The target was an S1 motif domain-containing protein, possibly a single domain of it.

Target sequence: MAREEIKGTGVDGNYWKPNQEGQEIEGKIIEFISGDYGEQMTIKTPDGNMIDLPAHSDLQDKQRFLKEGDYIYVTLEKLIPNSNPKYNDKKVYKVEREVEEQEKLDD

Starting nanobody, numbered sequentially along the chain: QVQLVESGGGLVQSGDSLRLSCTASGRLENMFDVGWYRQAPGKRRELVADIFGHGGENYADSVKGRFTISRDNTKDTVYLQMNSLKPEDTAVYYCNAYRRADRSSYWGKGTQVTVSS

Co-folded model of the target and the binder:
């Protein structure tokens, strides 16, 4: 008899709050919003749900290269332990954007 | 504050066409991301087609070439023309719109489309 590990997506209500390496979310960027902890992205997932992404520094650094309408995949790539146990682990993200494949016309 | 009302669903045979309508109680022109989703029994809700911003149309691969989304802002209505219907298209179809002014997503209550083989 085999067992397999079940991993959650990190979605909690209208927010993505990943806490396990490899958790991923995807969707279309609807807008950039100002939250209590800086600029965040709101995305629309494939089922039409509106989800706010975290206001974490690593993600904020990367999102400035993105625009509304981009379709993205965001993965929690790494949790880096904080040396001071009073503070949360640092979260490092992988961010990918779908791009249109350009065909070169031979004339 | 905004209501979306779908109409046009029904029972049809494979190969038939249907046109869905979604009428907004407010100005559709003020809605940013407008589209159609569907949910079949036992499946997750999925995008069918949407209009993003000022008219960029997007379609699910399964409906490309068969379905056409359009909007008429003078009637505050979004349409989904569904041609060459297949049994796999059987689902409840939902209209959705995002209003930036209040940062809210609005859903209709859905209209049933059933395609018999």
């Amino acid at each position: 008899m085999a067992r397999e590990e079940i991993k959650g997506t990190g979605v909690d209500g209208n927010y993505w709050k990943p806490n396990q390496e490899g958790q991923e979310i995807e969707g279309k960027i609807i807008e950039f919003i100002s939250g209590d902890y800086g600029e965040q992205m709101t995305i629309k997932t494939p089922d039409g749900n509106m989800i706010d992404l975290p206001a974490h520094s690593d993600l904020q650094d990367k999102q400035r290269f993105l625009k509304e309408g981009d379709y993205i995949y965001v993965t929690l790539e790494k949790l880096i332990p904080n040396s001071n146990p009073k503070y949360n682990d640092k979260k490092v993200y992988k961010v990918e954007r779908e791009v249109e494949e350009q065909e070169k016309l031979d004339d | 504050q905004v209501q979306l009302v779908e109409s046009g669903g029904g029972l049809v045979q494979s190969g038939d066409s249907l046109r869905l309508s979604c009428t907004a109680s407010g100005r559709l022109e003020n809605m940013f991301d407008v589209g159609w989703y569907r949910q079949a029994p036992g499946k997750r809700r999925e995008l069918v087609a949407d209009i993003f911003g000022h008219g960029g149309e997007n379609y699910a691969d399964s409906v490309k070439g068969r379905f056409t989304i359009s909007r008429d802002n003078t009637k505050d209505t979004v349409y989904l023309q569904m041609n060459s219907l297949k049994p796999e298209d059987t689902a409840v179809y939902y209209c959705n719109a995002y209003r930036r002014a209040d940062r809210s997503s609005y859903w209709g209550k859905g209209t049933q489309v059933t395609v018999s083989s």

All structures and binding changes described here were computational predictions, not measurements.

Mutant 1 combined D33S in CDR1 with Y98S and R103M in CDR3. Asp33 had formed salt bridges with target Lys28 and Lys44. Tyr98 had packed against target Ile30, Glu31 and Met50 and hydrogen-bonded to Glu31, while Arg103 had paired with Glu31 and Asp52 and contacted Thr42 and Ile33. The mutant was a far poorer predicted binder. It could not be placed reliably, possibly because charge pairing and aromatic packing were removed together.

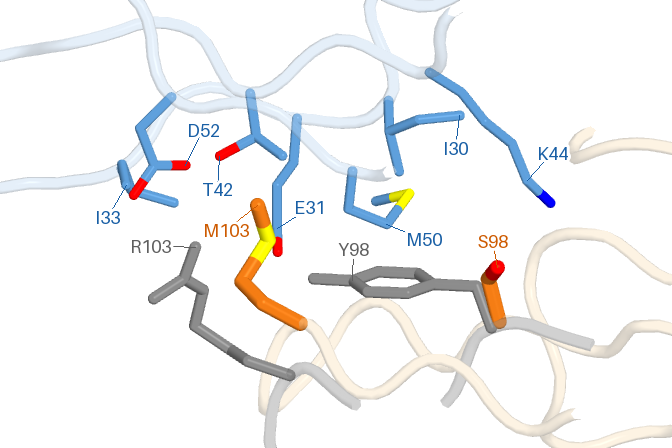
R103M and Y98S overlaid on the parent's pose near target Ile30, Glu31 and Asp52, with old side chains gray, new ones orange and target residues blue. Here and below, any dashes link polar atoms that lie close in one sampled model; the description keeps to bonds found in a majority of the models.

Mutant 2 carried A101G and S105N in CDR3, where Ala101 had made no consistent contact and Ser105 had only grazed target Met50. The predicted effect was positive, and this mutant became the parent. Asn105 packed against Met50 and hydrogen-bonded to the backbone of target Gly48, suggesting that the longer amide reached a partner that serine could not. Gly101 made no lasting contact, although an effect on loop flexibility remained possible.

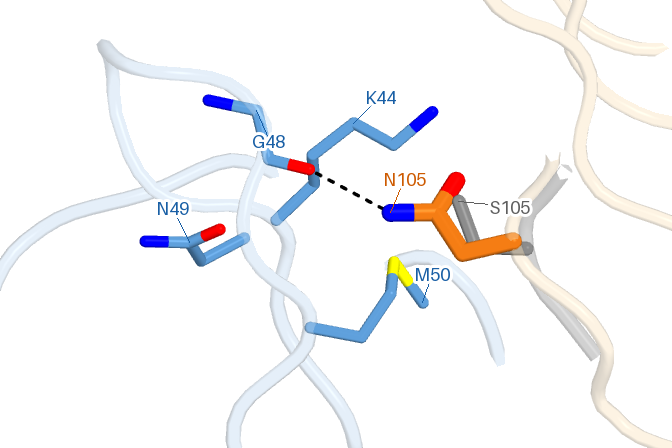
S105N beside target Lys44, Gly48, Asn49 and Met50.

Mutant 3 introduced D50V in CDR2, together with R103E and N105V. Asp50 had formed a salt bridge with target Lys28, Arg103 with Glu31 and Asp52, and Asn105 had contacted Gly48 and Met50. Predicted binding was much weaker. No dependable pose emerged; the valines could not reproduce the polar bonds, and glutamate would probably be repelled by the acidic patch that arginine had complemented.

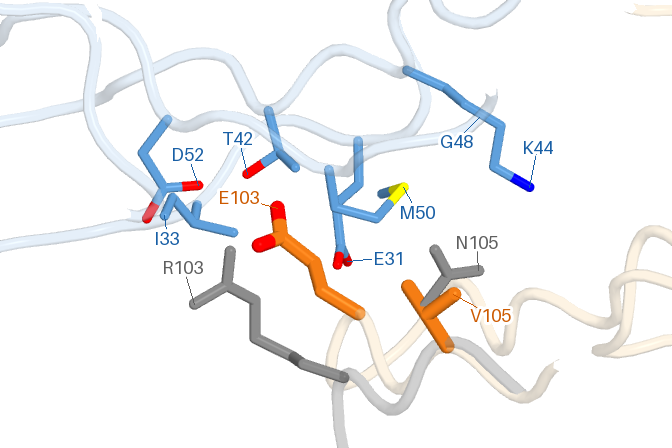
R103E and N105V overlaid on the parent's pose near target Glu31, Gly48 and Asp52.

Mutant 4 combined F32K, D33I and R100S. Phe32 had brushed target Ile30 and Glu68, Asp33 had paired with Lys28 and Lys44, and Arg100 had bonded to Glu68 and the Ile30 backbone. This was a better predicted binder and replaced the parent. Lys32 took over the Glu68 salt bridge and, like binder Ile33, packed against target Ile30, while Ser100 hydrogen-bonded to Glu31. Framework Tyr37 gained packing against Lys44, and Phe52 lost its Glu68 contact. Nonpolar cover for Ile30, with Glu68 still paired, may have outweighed the loss of the Asp33 salt bridges.

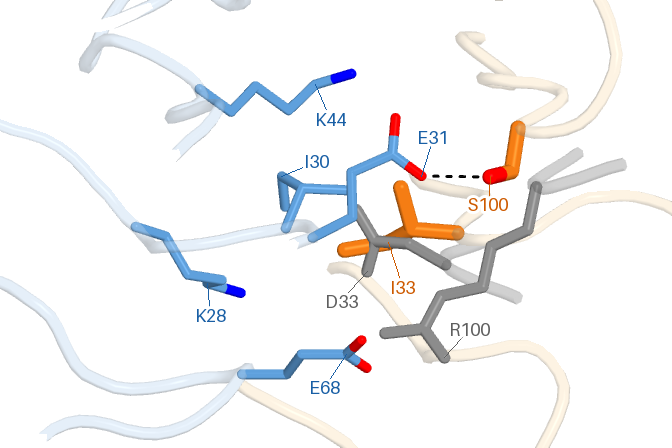
D33I and R100S with target Lys28, Ile30, Glu31, Lys44 and Glu68.

In mutant 5, the substitutions were I33V, F52I and R103D. Binder Ile33 had rested on target Ile30, Phe52 in CDR2 on Lys28, Ile30 and Gly69, and Arg103 had bonded to Glu31, Thr42 and Asp52. The predicted effect was strongly negative. Val33 and Ile52 kept most of the packing, but Asp103 only skimmed target Asn14, making the charge reversal the likeliest cause. Target Lys44 also exchanged binder Asn96 for Tyr37 and Asp50 as bonding partners, and binder Leu47 lost its backbone hydrogen bond to Pro46.

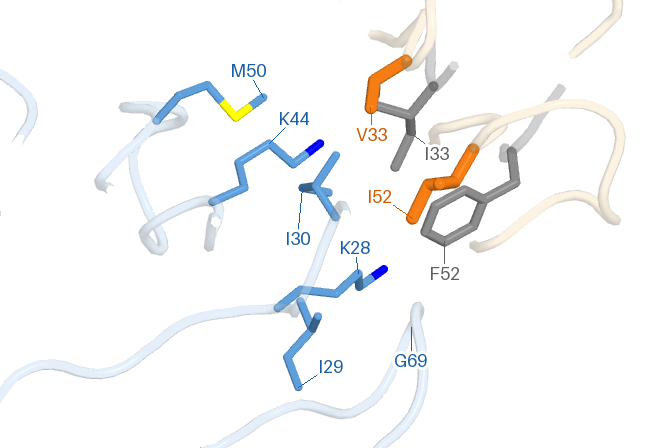
F52I and I33V near target Lys28, Ile30 and Gly69.

Mutant 6 contained K32T, D50V and N105T. Lys32 had engaged target Ile30 and Glu68, Asp50 had paired with Lys28, and Asn105 had hydrogen-bonded to Lys44 and Gly48 while packing on Met50. It was expected to be a much weaker binder. The nanobody adopted a different pose, with Thr32 making no stable contact, Val50 against target Met50 and Thr105 bonded to Asn14. Losing widely spaced polar anchors may have released the original orientation.

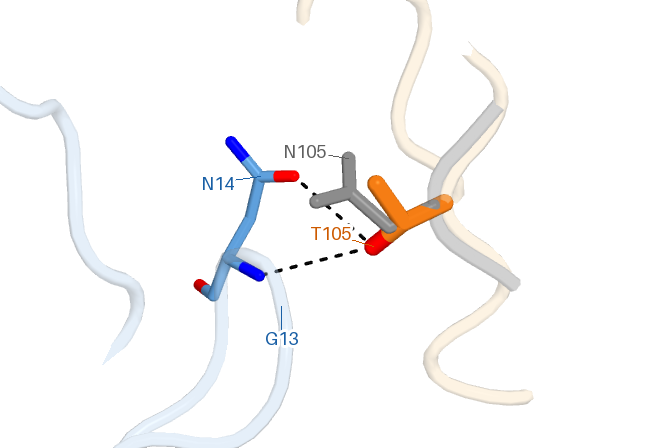
N105T near target Gly13 and Asn14, with the parent overlaid on the new pose.

Mutant 7 brought together F52L, N58S and S100R. Phe52 had covered target Lys28, Ile30 and Gly69, Asn58 in CDR2 had lightly touched Lys28, and Ser100 had hydrogen-bonded to Glu31. The result was a poorer predicted binder. Ser58 gained a hydrogen bond to Lys28, but Leu52 merely grazed Gly69 and Arg100 found no regular partner. The lost aromatic packing and Glu31 bond probably outweighed the gain.

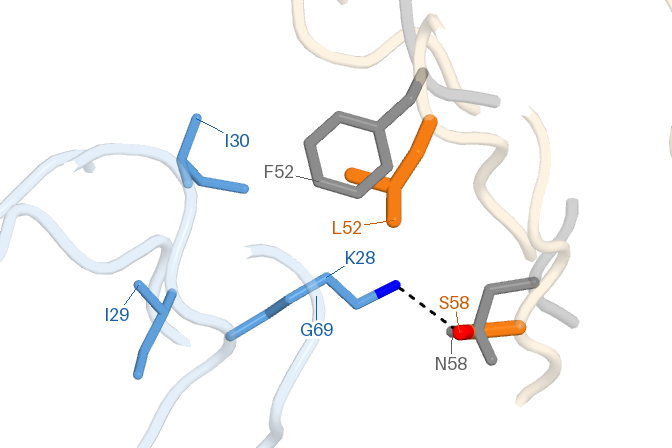
F52L and N58S beside target Lys28, Ile30 and Gly69.

Mutant 8 carried F52I, N58Q and Y98F. Phe52 and Asn58 had lain by target Lys28, with Phe52 extending to Ile30 and Gly69, and Tyr98 had spanned Ile30, Glu31 and Met50. The predicted effect was negative. Gln58 hydrogen-bonded to Lys28, but Ile52 retained only Ile30. Phe98 still packed against Ile30 and Met50 but, lacking a hydroxyl, lost Glu31. Both the broad ring at 52 and the tyrosine hydroxyl may therefore have mattered.

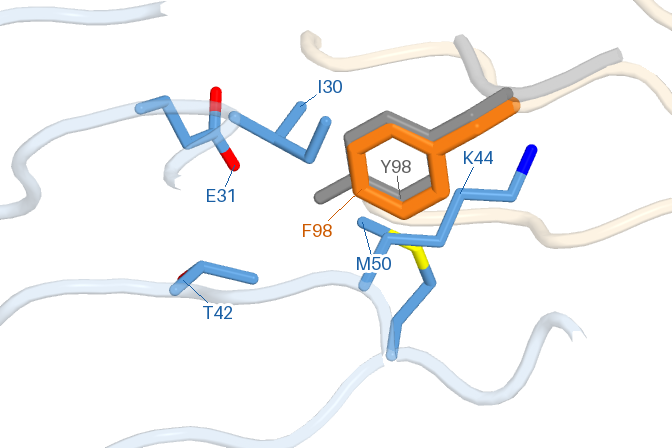
Y98F among target Ile30, Glu31 and Met50.

Mutant 9 paired Y98S with R103E. Both original residues had bonded to target Glu31, with Tyr98 also covering Ile30 and Met50 and Arg103 reaching Thr42 and Asp52. The mutant was a far poorer predicted binder. Ser98 kept Met50 and bonded to Lys44 but lost Ile30 and Glu31, and Glu103 sat close to the like-charged Asp52. Reduced packing and repulsion apparently outweighed new contacts from Phe52 to Glu68 and from the Gly101 backbone to Glu31.

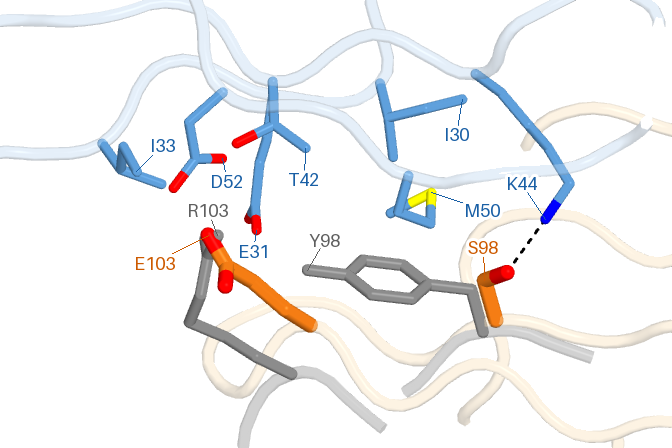
Y98S and R103E near target Ile30, Glu31, Lys44, Met50 and Asp52.

Mutant 10 altered CDR3 through S100N, R103W and N105D. Ser100 had bonded to target Glu31, Arg103 to Glu31, Thr42 and Asp52, and Asn105 to Lys44 and Gly48. Predicted binding fell sharply, and no reliable complex was obtained. Tryptophan offered no charge to the acidic patch, and aspartate could not donate a hydrogen bond to a backbone carbonyl, either of which might have contributed.

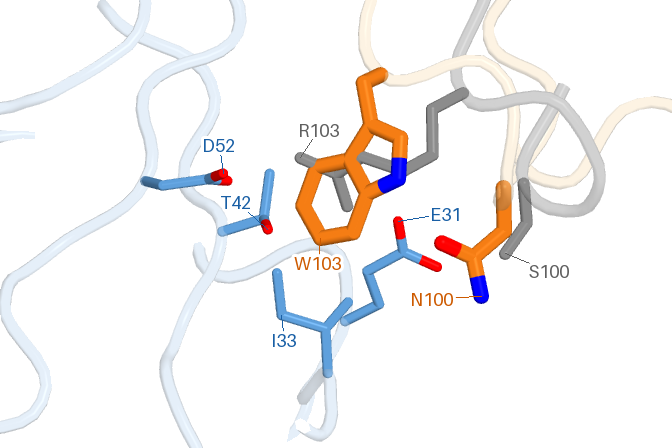
R103W and S100N overlaid on the parent's pose near target Glu31, Thr42 and Asp52.

Mutant 11 combined S100Y and R103L, replacing residues that had shared target Glu31, with Arg103 also bonding to Thr42 and Asp52. The predicted effect was large and negative. Tyr100 made only glancing contact with Glu31, as did Leu103 with Asp52. Bulk and hydrophobicity seemed to be poor replacements for polar bonds on this charged surface.

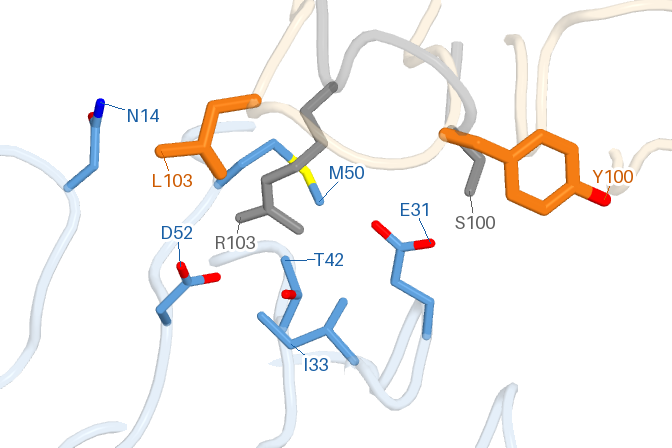
R103L and S100Y beside target Glu31, Thr42 and Asp52.

In mutant 12, F52Q and N58D accompanied Y98V. Phe52 had packed against target Lys28, Ile30 and Gly69, Asn58 had brushed Lys28, and Tyr98 had contacted Ile30, Glu31 and Met50. It was expected to be a far weaker binder. Asp58 gained a salt bridge with Lys28, but Gln52 only skimmed Glu68 and Gly69, and Val98 packed against Lys44 and Met50. Ser100 and Arg103 also lost their polar bonds to Glu31, though Arg103 packed against it. Removing the rings from Ile30 probably cost more than the new charge pair returned.

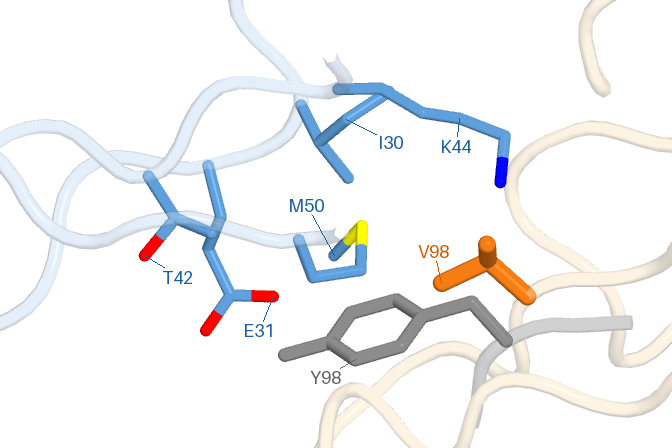
Y98V near target Ile30, Glu31, Lys44 and Met50.

Mutant 13 introduced I33T, R103Y and N105I. Binder Ile33 had packed on target Ile30, Arg103 had engaged Glu31, Thr42 and Asp52, and Asn105 had contacted Lys44, Gly48 and Met50. This was a much poorer predicted binder, and its position on the target was uncertain. The loss of the arginine charge and asparagine amide was a plausible cause, though the less hydrophobic Thr33 could also have contributed.

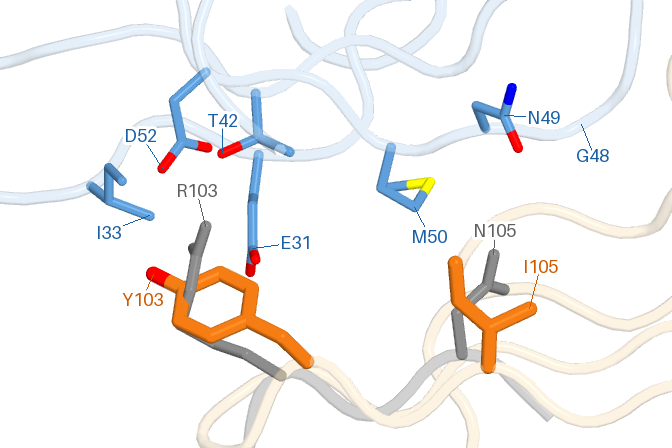
R103Y and N105I near target Glu31, Gly48, Met50 and Asp52.

Mutant 14 carried G56L and N58S in CDR2 and S104G in CDR3. Neither Gly56 nor Ser104 had made persistent contact, and Asn58 had only grazed target Lys28. It was expected to be a stronger binder and became the parent. Ser58 hydrogen-bonded to Lys28, Leu56 lightly touched Glu68 and Gly69, and Gly104 stayed clear of the target. Phe52 regained packing against Glu68, to which binder His54 now hydrogen-bonded. CDR2 appeared to fit more closely, although no substitution could be credited alone.

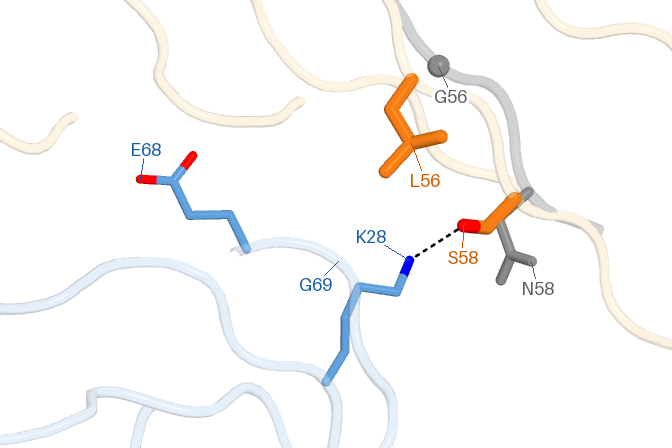
N58S and G56L beside target Lys28, Glu68 and Gly69.

Mutant 15 combined L56S, Y98R and R103E. Leu56 had skirted target Glu68 and Gly69, Tyr98 had contacted Ile30, Glu31 and Met50, and Arg103 in this parent had paired with Asp52. The predicted effect was strongly negative, and no trustworthy pose was found. A positive charge at 98 apparently could not compensate for removing the ring and placing an acid at 103.

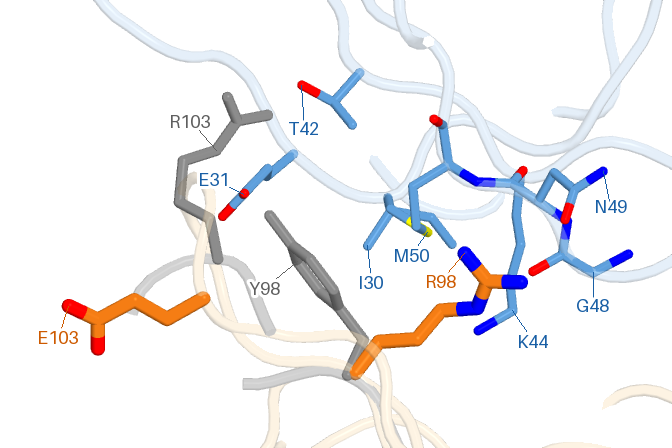
Y98R and R103E overlaid on the parent's pose near target Ile30, Glu31 and Met50.

Mutant 16 paired L28T in CDR1 with S100R. Binder Leu28 had made no consistent target contact, and Ser100 had hydrogen-bonded to Glu31. The mutant was a far poorer predicted binder. Thr28 remained off the interface, Arg100 formed a salt bridge with Glu31 and packed against target Ile33, and Asn105 lost its bond to Lys44. These contacts did not explain so large a decline; altered loop conformation was one possibility.

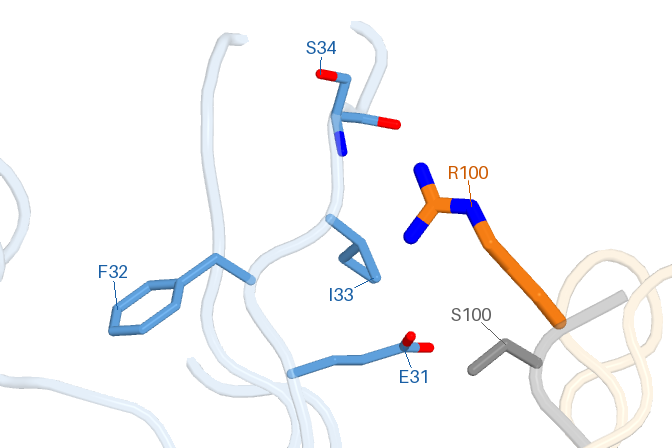
S100R near target Glu31, Phe32, Ile33 and Ser34.

Mutant 14 was the best design overall, a far better predicted binder than the starting nanobody, with a confidently modelled interface. It carried F32K, D33I, G56L, N58S, R100S, A101G, S104G and S105N.

Final sequence: QVQLVESGGGLVQSGDSLRLSCTASGRLENMKIVGWYRQAPGKRRELVADIFGHGLESYADSVKGRFTISRDNTKDTVYLQMNSLKPEDTAVYYCNAYRSGDRGNYWGKGTQVTVSS

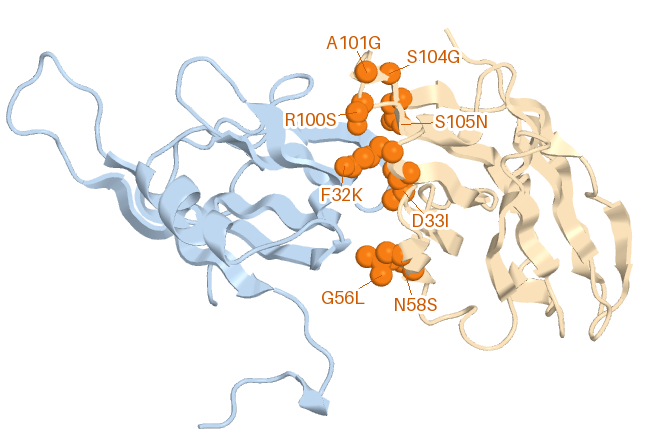
The final complex, with the target pale blue, the binder pale orange and side chains that differ from the start as orange spheres.

The predictions favored a binder that covered target Ile30 and Met50 with nonpolar surface and satisfied the surrounding charges. Aromatic Phe52 and Tyr98 supplied that cover, helped by binder Ile33, and the Tyr98 hydroxyl and small Ser100 bonded to target Glu31. Positive side chains at binder positions 32 and 103 matched target Glu68 and Asp52, with His54 also bonding to Glu68. Acidic Asp50 and polar Ser58 met target Lys28, and the amides of Asn96 and Asn105 met Lys44. Framework Tyr37, Arg45, Leu47 and Trp107, together with Asn105, held the target segment from Pro46 to Gly48 through packing and backbone hydrogen bonds.

The predictions disfavored acidic or uncharged replacements for Arg103, loss of the ring at 52 or the tyrosine at 98, larger residues at 100, and removal of the Asp50 charge or Asn105 amide. Because every mutant carried several substitutions, these preferences were inferred from recurring patterns rather than established one position at a time.